# Nanobody substitutions against a helix-turn-helix protein

The target, a helix-turn-helix domain-containing protein from Cyclobacteriaceae: MTQRAKSRLEIADEYGISAKTLTRWLKKNNIQLSNGLVTLKEQAQIYEAFGYPENKIITSDSEANLDSDENPENE

The starting nanobody: QVQLVESGGGLVQPGGSLRLSCAASGFTFRNAVFNWYRQVPGQGLEWVTSIYTGGGTNYADSVKGRFTVSRDNPKSTVSLQMNSLKPEDTGVYYCMALSARSDGSEHWGQGTQVTVSS

Computed backbone of the complex, before any changes:
């Protein structure tokens, strides 16, 4: 685990969205970031606001839809 | 489907109080940021307050100390306690939710009218 400044693109990737979408989220929810990289303090504000980016891919629904969640239980 | 329903608006005298509610359904409530916006006649939407997934809050300067936003995760409800109301608080109040883990879209209620008679 490395705590470091991240680009907006990196933060957006964690949530599975575009950088433009992240910017809209920040604006609509009244979160201001400085220019340049997103500092550790700013990252904490983002994660406190939106929750940690667990990514939709790690939910049981995402896992179930992955390829062929099948059969042992139910066809 | 996501639904947000505001209630609790009405007519109140200056100095009075109102409590607005926003009932939410169709998504995991605890994963959403909630905002209150208001539409003042003849103006665009004005951000009033936010309550974040972690419980933190933020307020527009014009309402600090008078308004308190809260959320009740078991009841899937956001509340806005408005005290010391002023005529300039008159407007349609909208609840807006955004959930990064659900569909990532913003969702709006239909609004509730607050009128503070001057």
């Amino acid at each position: 685990m490395t705590q470091r400044a991240k680009s907006r693109l990196e933060i957006a990737d964690e949530y599975g969205i575009s950088a433009k979408t992240l910017t809209r989220w920040l604006k609509k929810n009244n979160i201001q970031l400085s220019n340049g990289l997103v500092t550790l303090k700013e990252q904490a504000q983002i994660y406190e606001a939106f929750g940690y980016p667990e990514n939709k891919i790690i939910t049981s629904d995402s896992e179930a839809n992955l390829d062929s969640d099948e059969n042992p239980e139910n066809e | 489907q996501v639904q947000l329903v505001e209630s609790g608006g009405g007519l109140v005298q200056p100095g009075g109080s109102l409590r607005l509610s926003c009932a939410a359904s169709g998504f995991t409530f605890r994963n959403a940021v909630f905002n209150w916006y208001r539409q003042v006649p003849g103006q665009g939407l004005e951000w009033v307050t936010s309550i974040y997934t972690g419980g933190g809050t933020n307020y527009a300067d014009s309402v600090k100390g008078r308004f308190t936003v809260s959320r009740d995760n078991p009841k899937s409800t956001v509340s806005l306690q408005m005290n010391s109301l002023k005529p300039e608080d008159t407007g349609v109040y909208y609840c807006m939710a955004l959930s990064a883990r659900s569909d990532g879209s913003e969702h709006w209620g239909q609004g509730t009218q607050v009128t503070v008679s001057s």

The site centered on two helical stretches of the target, R24 to N29 and E48 to F50, with adjoining loop residues. Nanobody positions are numbered sequentially, without an antibody numbering scheme. Nothing was measured in the laboratory: all structures and effects described here are computed predictions.

At the start, the binder's CDR2 hydrogen-bonded to target E48 and its neighbors. Binder V33, L98 and A100 lay against an aromatic surface that included target W25 and F50. Binder N35 hydrogen-bonded to target N29, and binder E106 formed salt bridges with target R24 and K28.

Each design was made from, and compared with, the best design so far, called the parent. Substitutions always refer to the binder.

## 1. Y52H, L98E and D103E

This design was predicted to bind far more weakly. In the parent, binder Y52 in CDR2 hydrogen-bonded to the backbone of target N29 and rested against I31, E48 and A49. In CDR3, L98 covered target W25 and F50, while D103 had no stable partner. The variant could not be placed reliably. Putting a charge against aromatic rings may have been costly, but the substitutions were not tested separately.

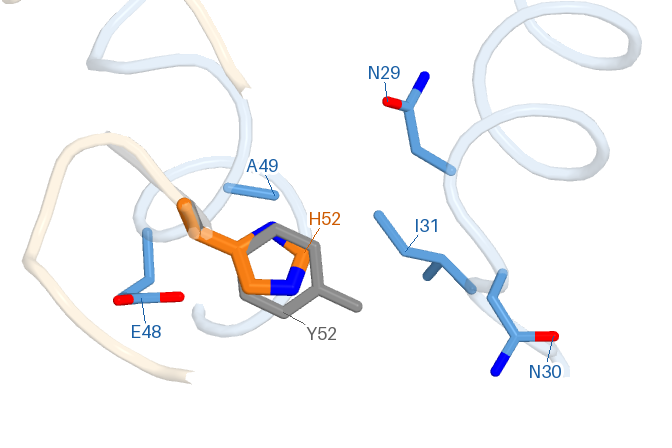
Y52H overlaid on the parent's pose near target N29, I31, E48 and A49, with the old side chain gray, the new one orange and target residues blue. Throughout, dashed lines are the polar contacts of just the one model drawn; a bond that most other predictions lack is treated as absent in the text.

## 2. S105A

The calculation disfavored S105A. This CDR3 serine had no consistent contact with the target, yet removing its hydroxyl left the binding mode uncertain. The contacts offered no explanation.

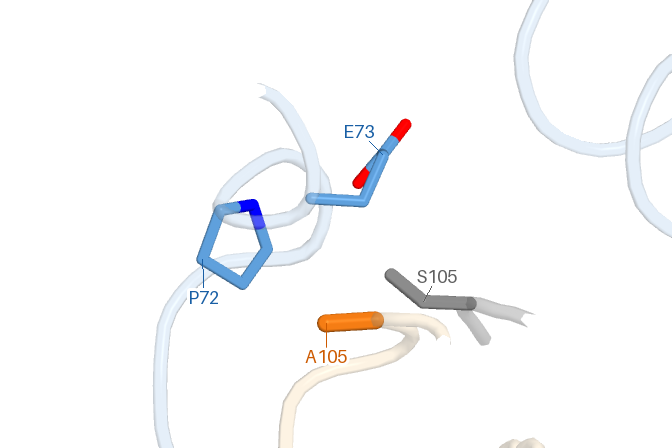
S105A, shown with target P72 and E73.

## 3. A100H, R101Y and S102T

These CDR3 substitutions ranked worse. Binder A100 had nestled against target Y15 and W25, and R101 had reached target E54 and the backbone of target Y52. Binder S102 had no regular partner. No dependable arrangement emerged, possibly because histidine crowded the aromatic surface or because a positive charge near target E54 was lost.

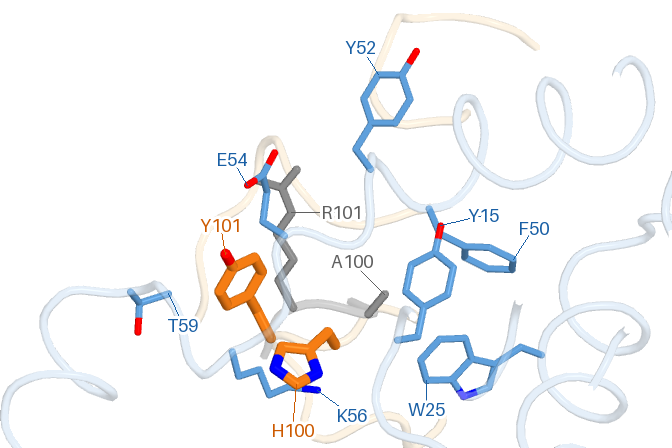
A100H and R101Y overlaid on the parent's pose near target Y15, W25, Y52 and E54.

## 4. G54W

G54W was predicted to weaken binding. The CDR2 glycine had formed a backbone-to-backbone hydrogen bond with target E48, and the variant's position was unresolved. Glycine permits turns that other residues adopt poorly, so tryptophan may have strained or crowded the loop.

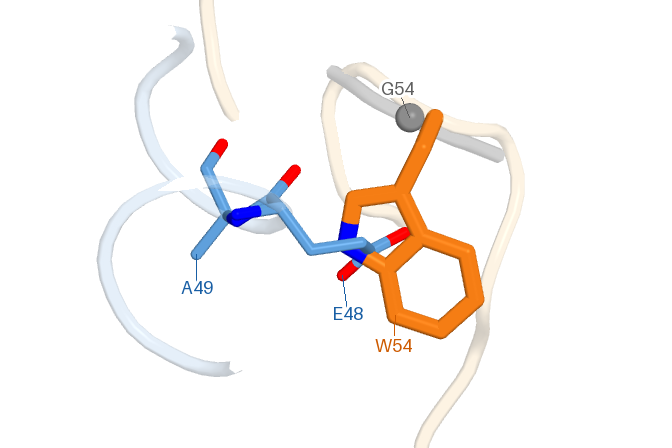
G54W overlaid on the parent's pose beside target E48 and A49.

## 5. N31R

Arginine at this CDR1 position was predicted to destabilize the complex. The asparagine had only grazed target F50, and the variant had no trustworthy placement. So marginal a contact did not account for the result.

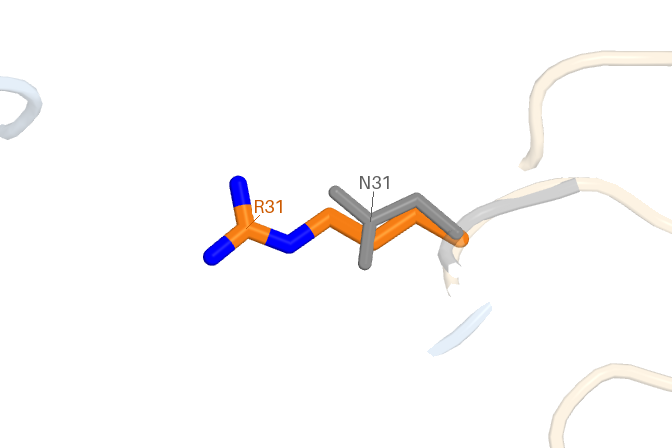
N31R overlaid on the parent's pose, with no target residue close enough to draw.

## 6. V33H, M96E and R101Y

This combination ranked far worse. Binder V33 in CDR1 had sat against target N29 and F50. In CDR3, M96 had brushed target K28, and R101 had lain beside E54. Although glutamate could in principle pair with that lysine, no convincing complex formed in the model. A larger, polar residue at 33 was one of several possible causes.

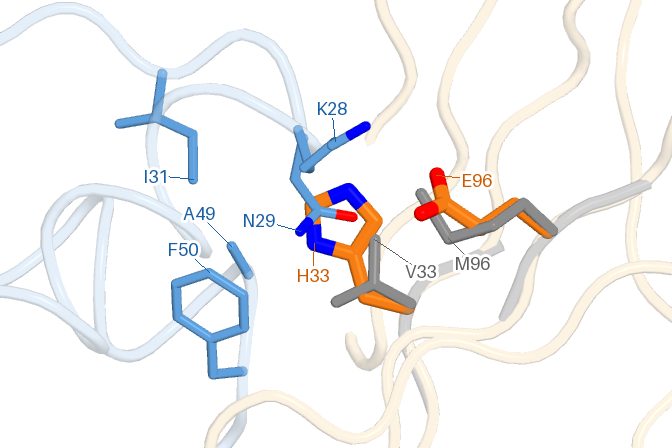
V33H and M96E overlaid on the parent's pose near target K28, N29 and F50.

## 7. V33P, T53I and A100V

This design was predicted to bind more tightly and became the parent. Binder P33 kept valine's contacts with target N29 and F50. In CDR2, I53 gave up threonine's side-chain hydrogen bonds to the backbone of target E48, A49 and G51. It kept the backbone bond to A49 and lay against A49, F50 and G51.

Binder V100 touched target W25 and F50, where alanine had touched Y15 and W25, and binder N35 settled closer against target N29. All the new side chains met target F50, suggesting better nonpolar coverage of that ring, although none could be credited alone.

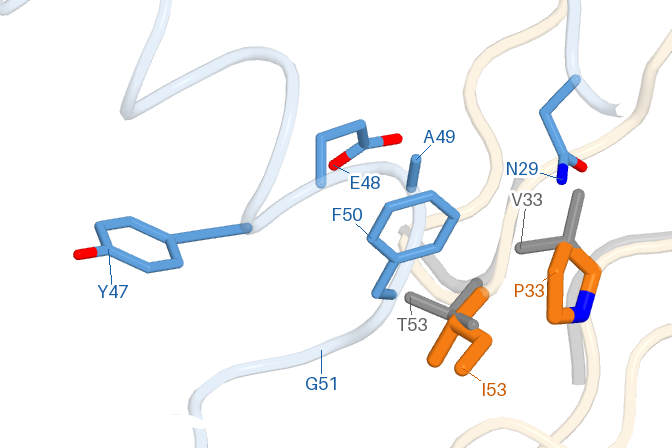
T53I and V33P with target N29, A49, F50 and G51.

## 8. S99D

S99D left the ranking essentially unchanged and was not kept. Neither serine nor aspartate at this CDR3 position engaged the target steadily. The parent's salt bridge between binder R101 and target E54 disappeared, suggesting that it was dispensable in this setting.

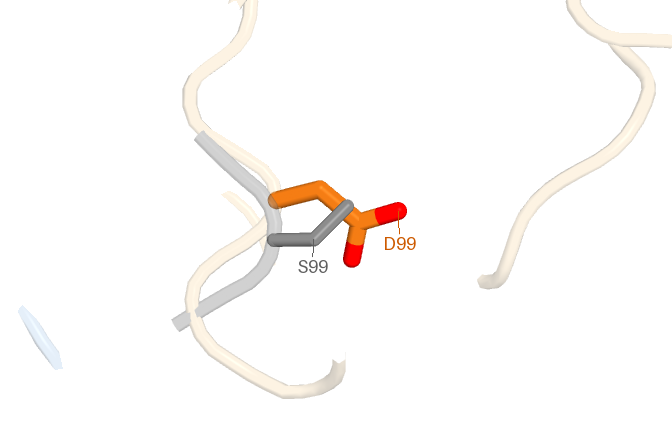
S99D, with no target residue within drawing range.

## 9. G54K, G55P and L98A

Together, these were predicted to weaken binding. The binder shifted on the target. Its K54 kept the backbone bond to target E48 and leaned against that residue, but P55 lost glycine's hydrogen bond there, consistent with proline's lack of an amide hydrogen. Binder G56 also lost its bond to target E48.

Binder A98 met target K28, whereas leucine had met W25. New contacts, from binder S99 to target W25 and F50 and from binder N31 to target K56, apparently did not compensate.

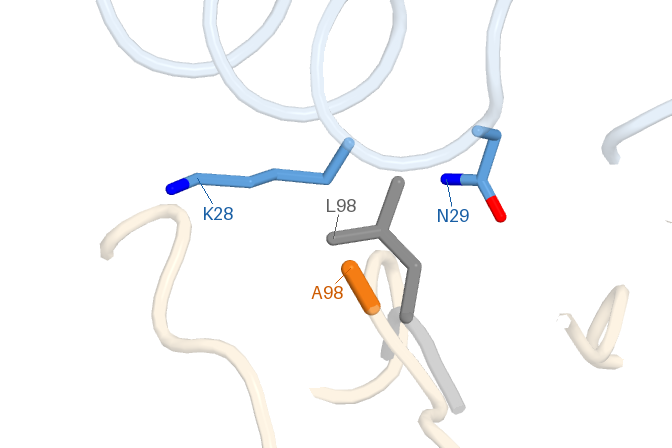
L98A near target K28 and N29, with the old binder overlaid on the new pose.

## 10. N35K, V100A and E106T

The calculation strongly disfavored this design. It replaced the CDR1 asparagine that bonded to target N29, trimmed the valine on target W25 and F50, and removed the CDR3 glutamate paired with target R24 and K28. The binder's location became uncertain. Adding positive charge and removing negative charge beside a basic helix plausibly contributed.

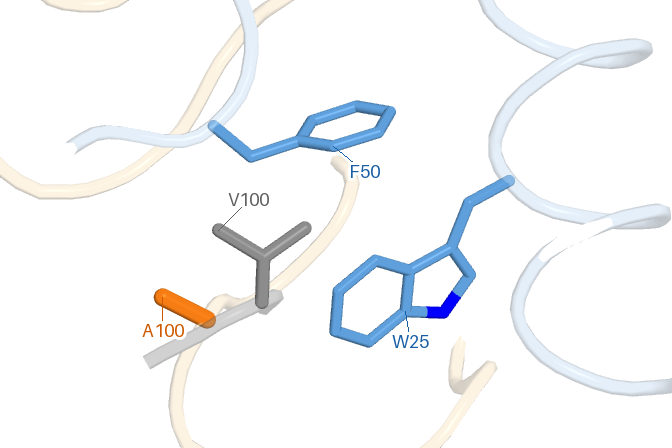
V100A overlaid on the parent's pose beside target W25 and F50.

## 11. P33R, V100P and R101G

These substitutions were predicted to destabilize the complex greatly. Binder P33 and V100 had both bordered target F50, and R101 had paired with target E54. No reliable geometry was found. Arginine may have been too large at 33, or proline and glycine may have reshaped CDR3.

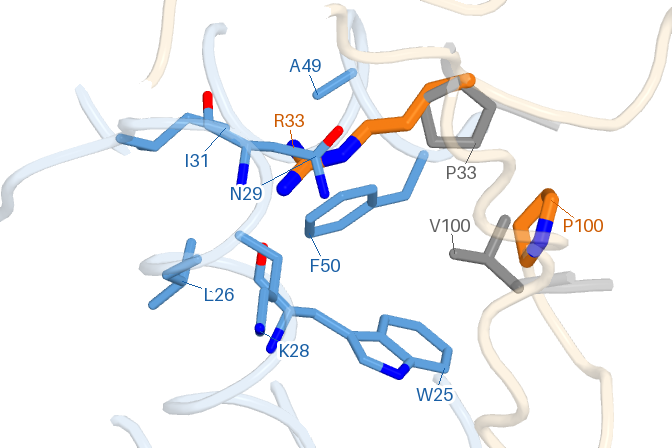
P33R and V100P overlaid on the parent's pose near target W25, N29 and F50.

## 12. G56R

G56R ranked about level with the parent, which was retained. Arginine preserved this CDR2 position's backbone hydrogen bond to target E48 without forming a salt bridge, and binder G54 gained a backbone bond to the same glutamate. The main chain seemed to matter more here than the side chain.

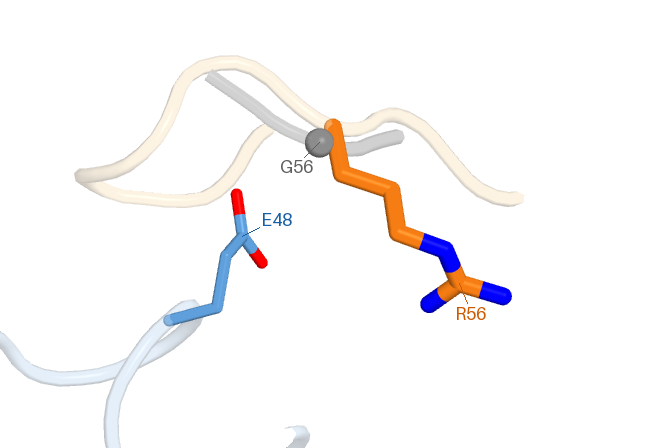
G56R beside target E48.

## 13. P33R, I53F and R101G

Much weaker binding was predicted for this variant. Binder P33 and I53 had fitted around target F50, and R101 had reached target E54. With bulkier residues at 33 and 53, and no side chain at 101, the model could not settle the complex. Designs 11 and 13 shared P33R and R101G, casting suspicion on that pair without separating its members.

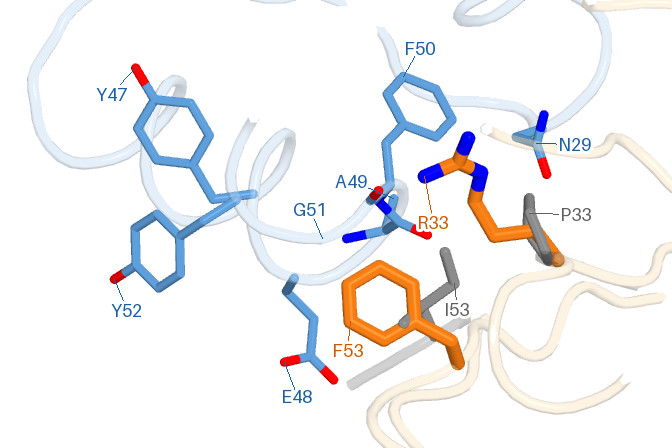
I53F and P33R overlaid on the parent's pose near target N29, A49, F50 and G51.

## 14. P33S, Y52L and N58D

This design ranked far below the parent. Serine offered less nonpolar surface to target F50, and leucine could not reproduce the tyrosine's hydrogen bond to the backbone of target N29. Binder N58, in CDR2, had only skimmed target N30. The variant's placement was unreliable, so these remained candidate explanations.

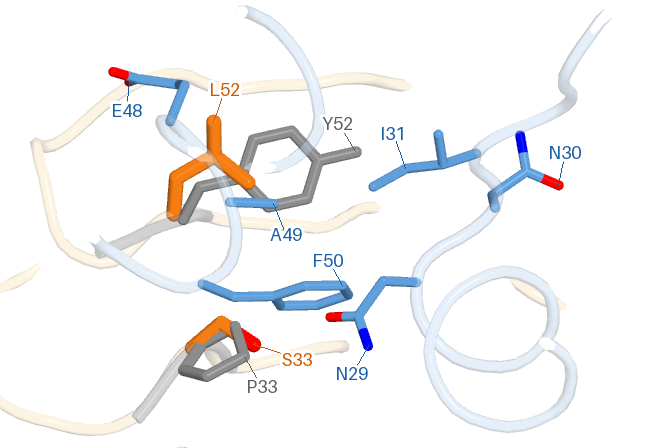
Y52L and P33S overlaid on the parent's pose near target N29, E48, A49 and F50.

## 15. N35R

N35R alone was predicted to weaken binding sharply. Asparagine had fitted closely against target N29 and hydrogen-bonded to it, whereas arginine yielded no credible arrangement. Together with N35K in design 10, this suggested that a long, positive side chain suited neither the space nor the nearby target K28.

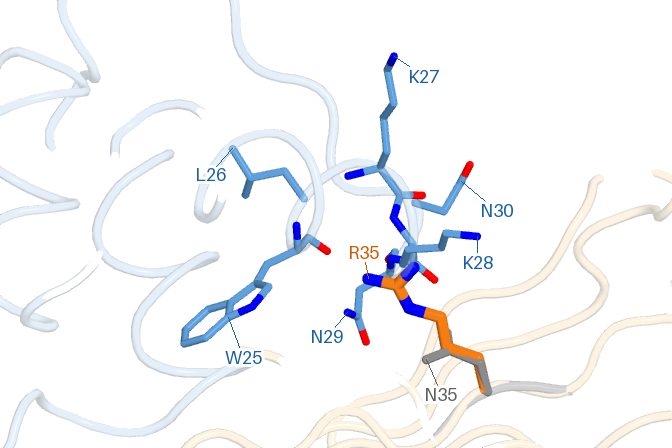
N35R overlaid on the parent's pose near target K28, N29 and N30.

## 16. V100Q

Glutamine at 100 was heavily disfavored by the calculation. Valine had rested on target W25 and F50, and its replacement left the binding mode undefined. Since alanine and valine had both been accommodated, the position probably needed a compact, nonpolar side chain.

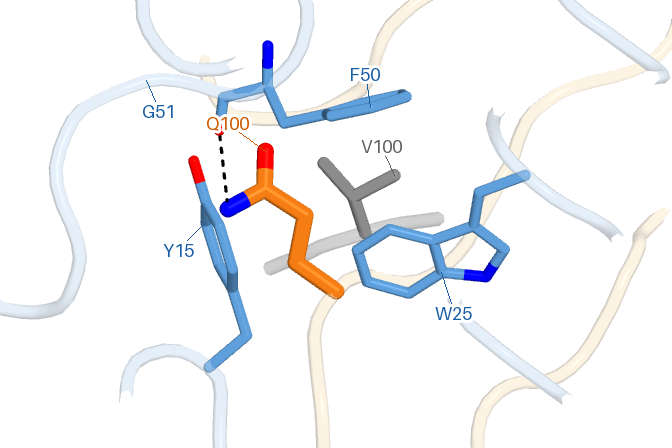
V100Q with target Y15, W25 and F50.

## 17. S105A

On this parent, S105A was predicted to strengthen binding and was kept. Serine had made no lasting contact, while alanine lightly touched target R24, and the backbone of binder D103 gained a hydrogen bond to that arginine. A small adjustment of CDR3 may explain the gain. The same substitution had ranked worse in design 2, so its effect apparently depended on the substitutions from design 7.

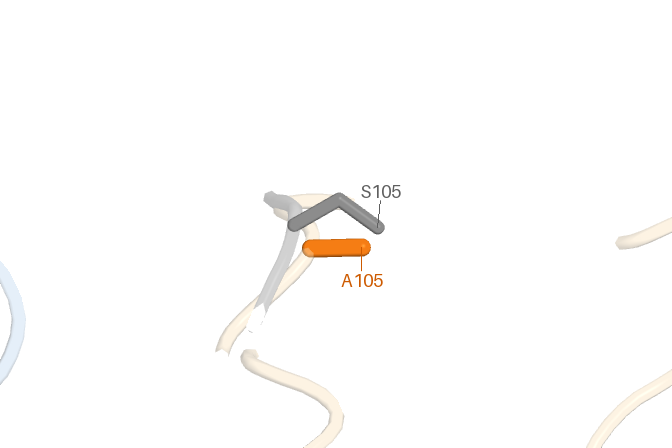
S105A, with the old binder overlaid on the new pose and no target residue near enough to draw.

## What the target wants from a binder

Design 17 was the best overall, carrying V33P, T53I, A100V and S105A. It ranked far better than the start, although its predicted interface was only moderately confident.

Its sequence: QVQLVESGGGLVQPGGSLRLSCAASGFTFRNAPFNWYRQVPGQGLEWVTSIYIGGGTNYADSVKGRFTVSRDNPKSTVSLQMNSLKPEDTGVYYCMALSVRSDGAEHWGQGTQVTVSS

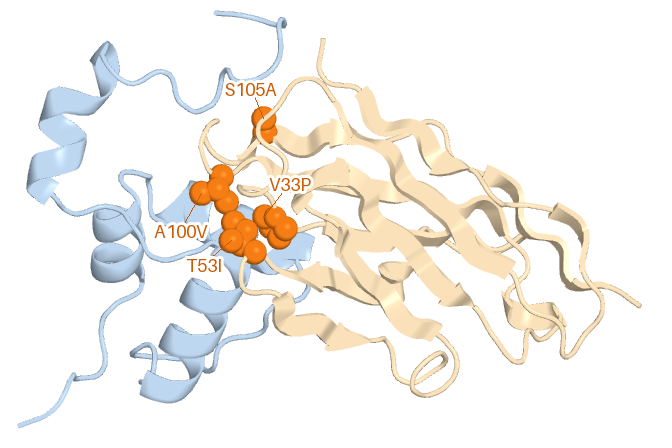
The final complex, with the target pale blue, the binder pale orange and the changed side chains as orange spheres.

The predictions favored modestly sized nonpolar side chains around target W25 and F50, supplied by binder P33, I53, L98 and V100. Polar contacts bordered this patch. Binder N35 and Y52 bonded to target N29, framework Y37 bonded to the backbone of target K28, and the backbone of binder residues 53 to 56 engaged target E48 and A49. The acidic binder E106 complemented target R24 and K28, with alanine favored at 105 once the nonpolar substitutions were present.

The clearest things to avoid, from single substitutions, were arginine at binder 35 and glutamine at 100, followed by tryptophan at 54 and arginine at 31. Polar or charged residues at 33, glutamate at 98 and replacements of Y52 or E106 were disfavored only in combinations, making those warnings less certain. Charges added at binder 56 and 99 were tolerated but brought no predicted benefit.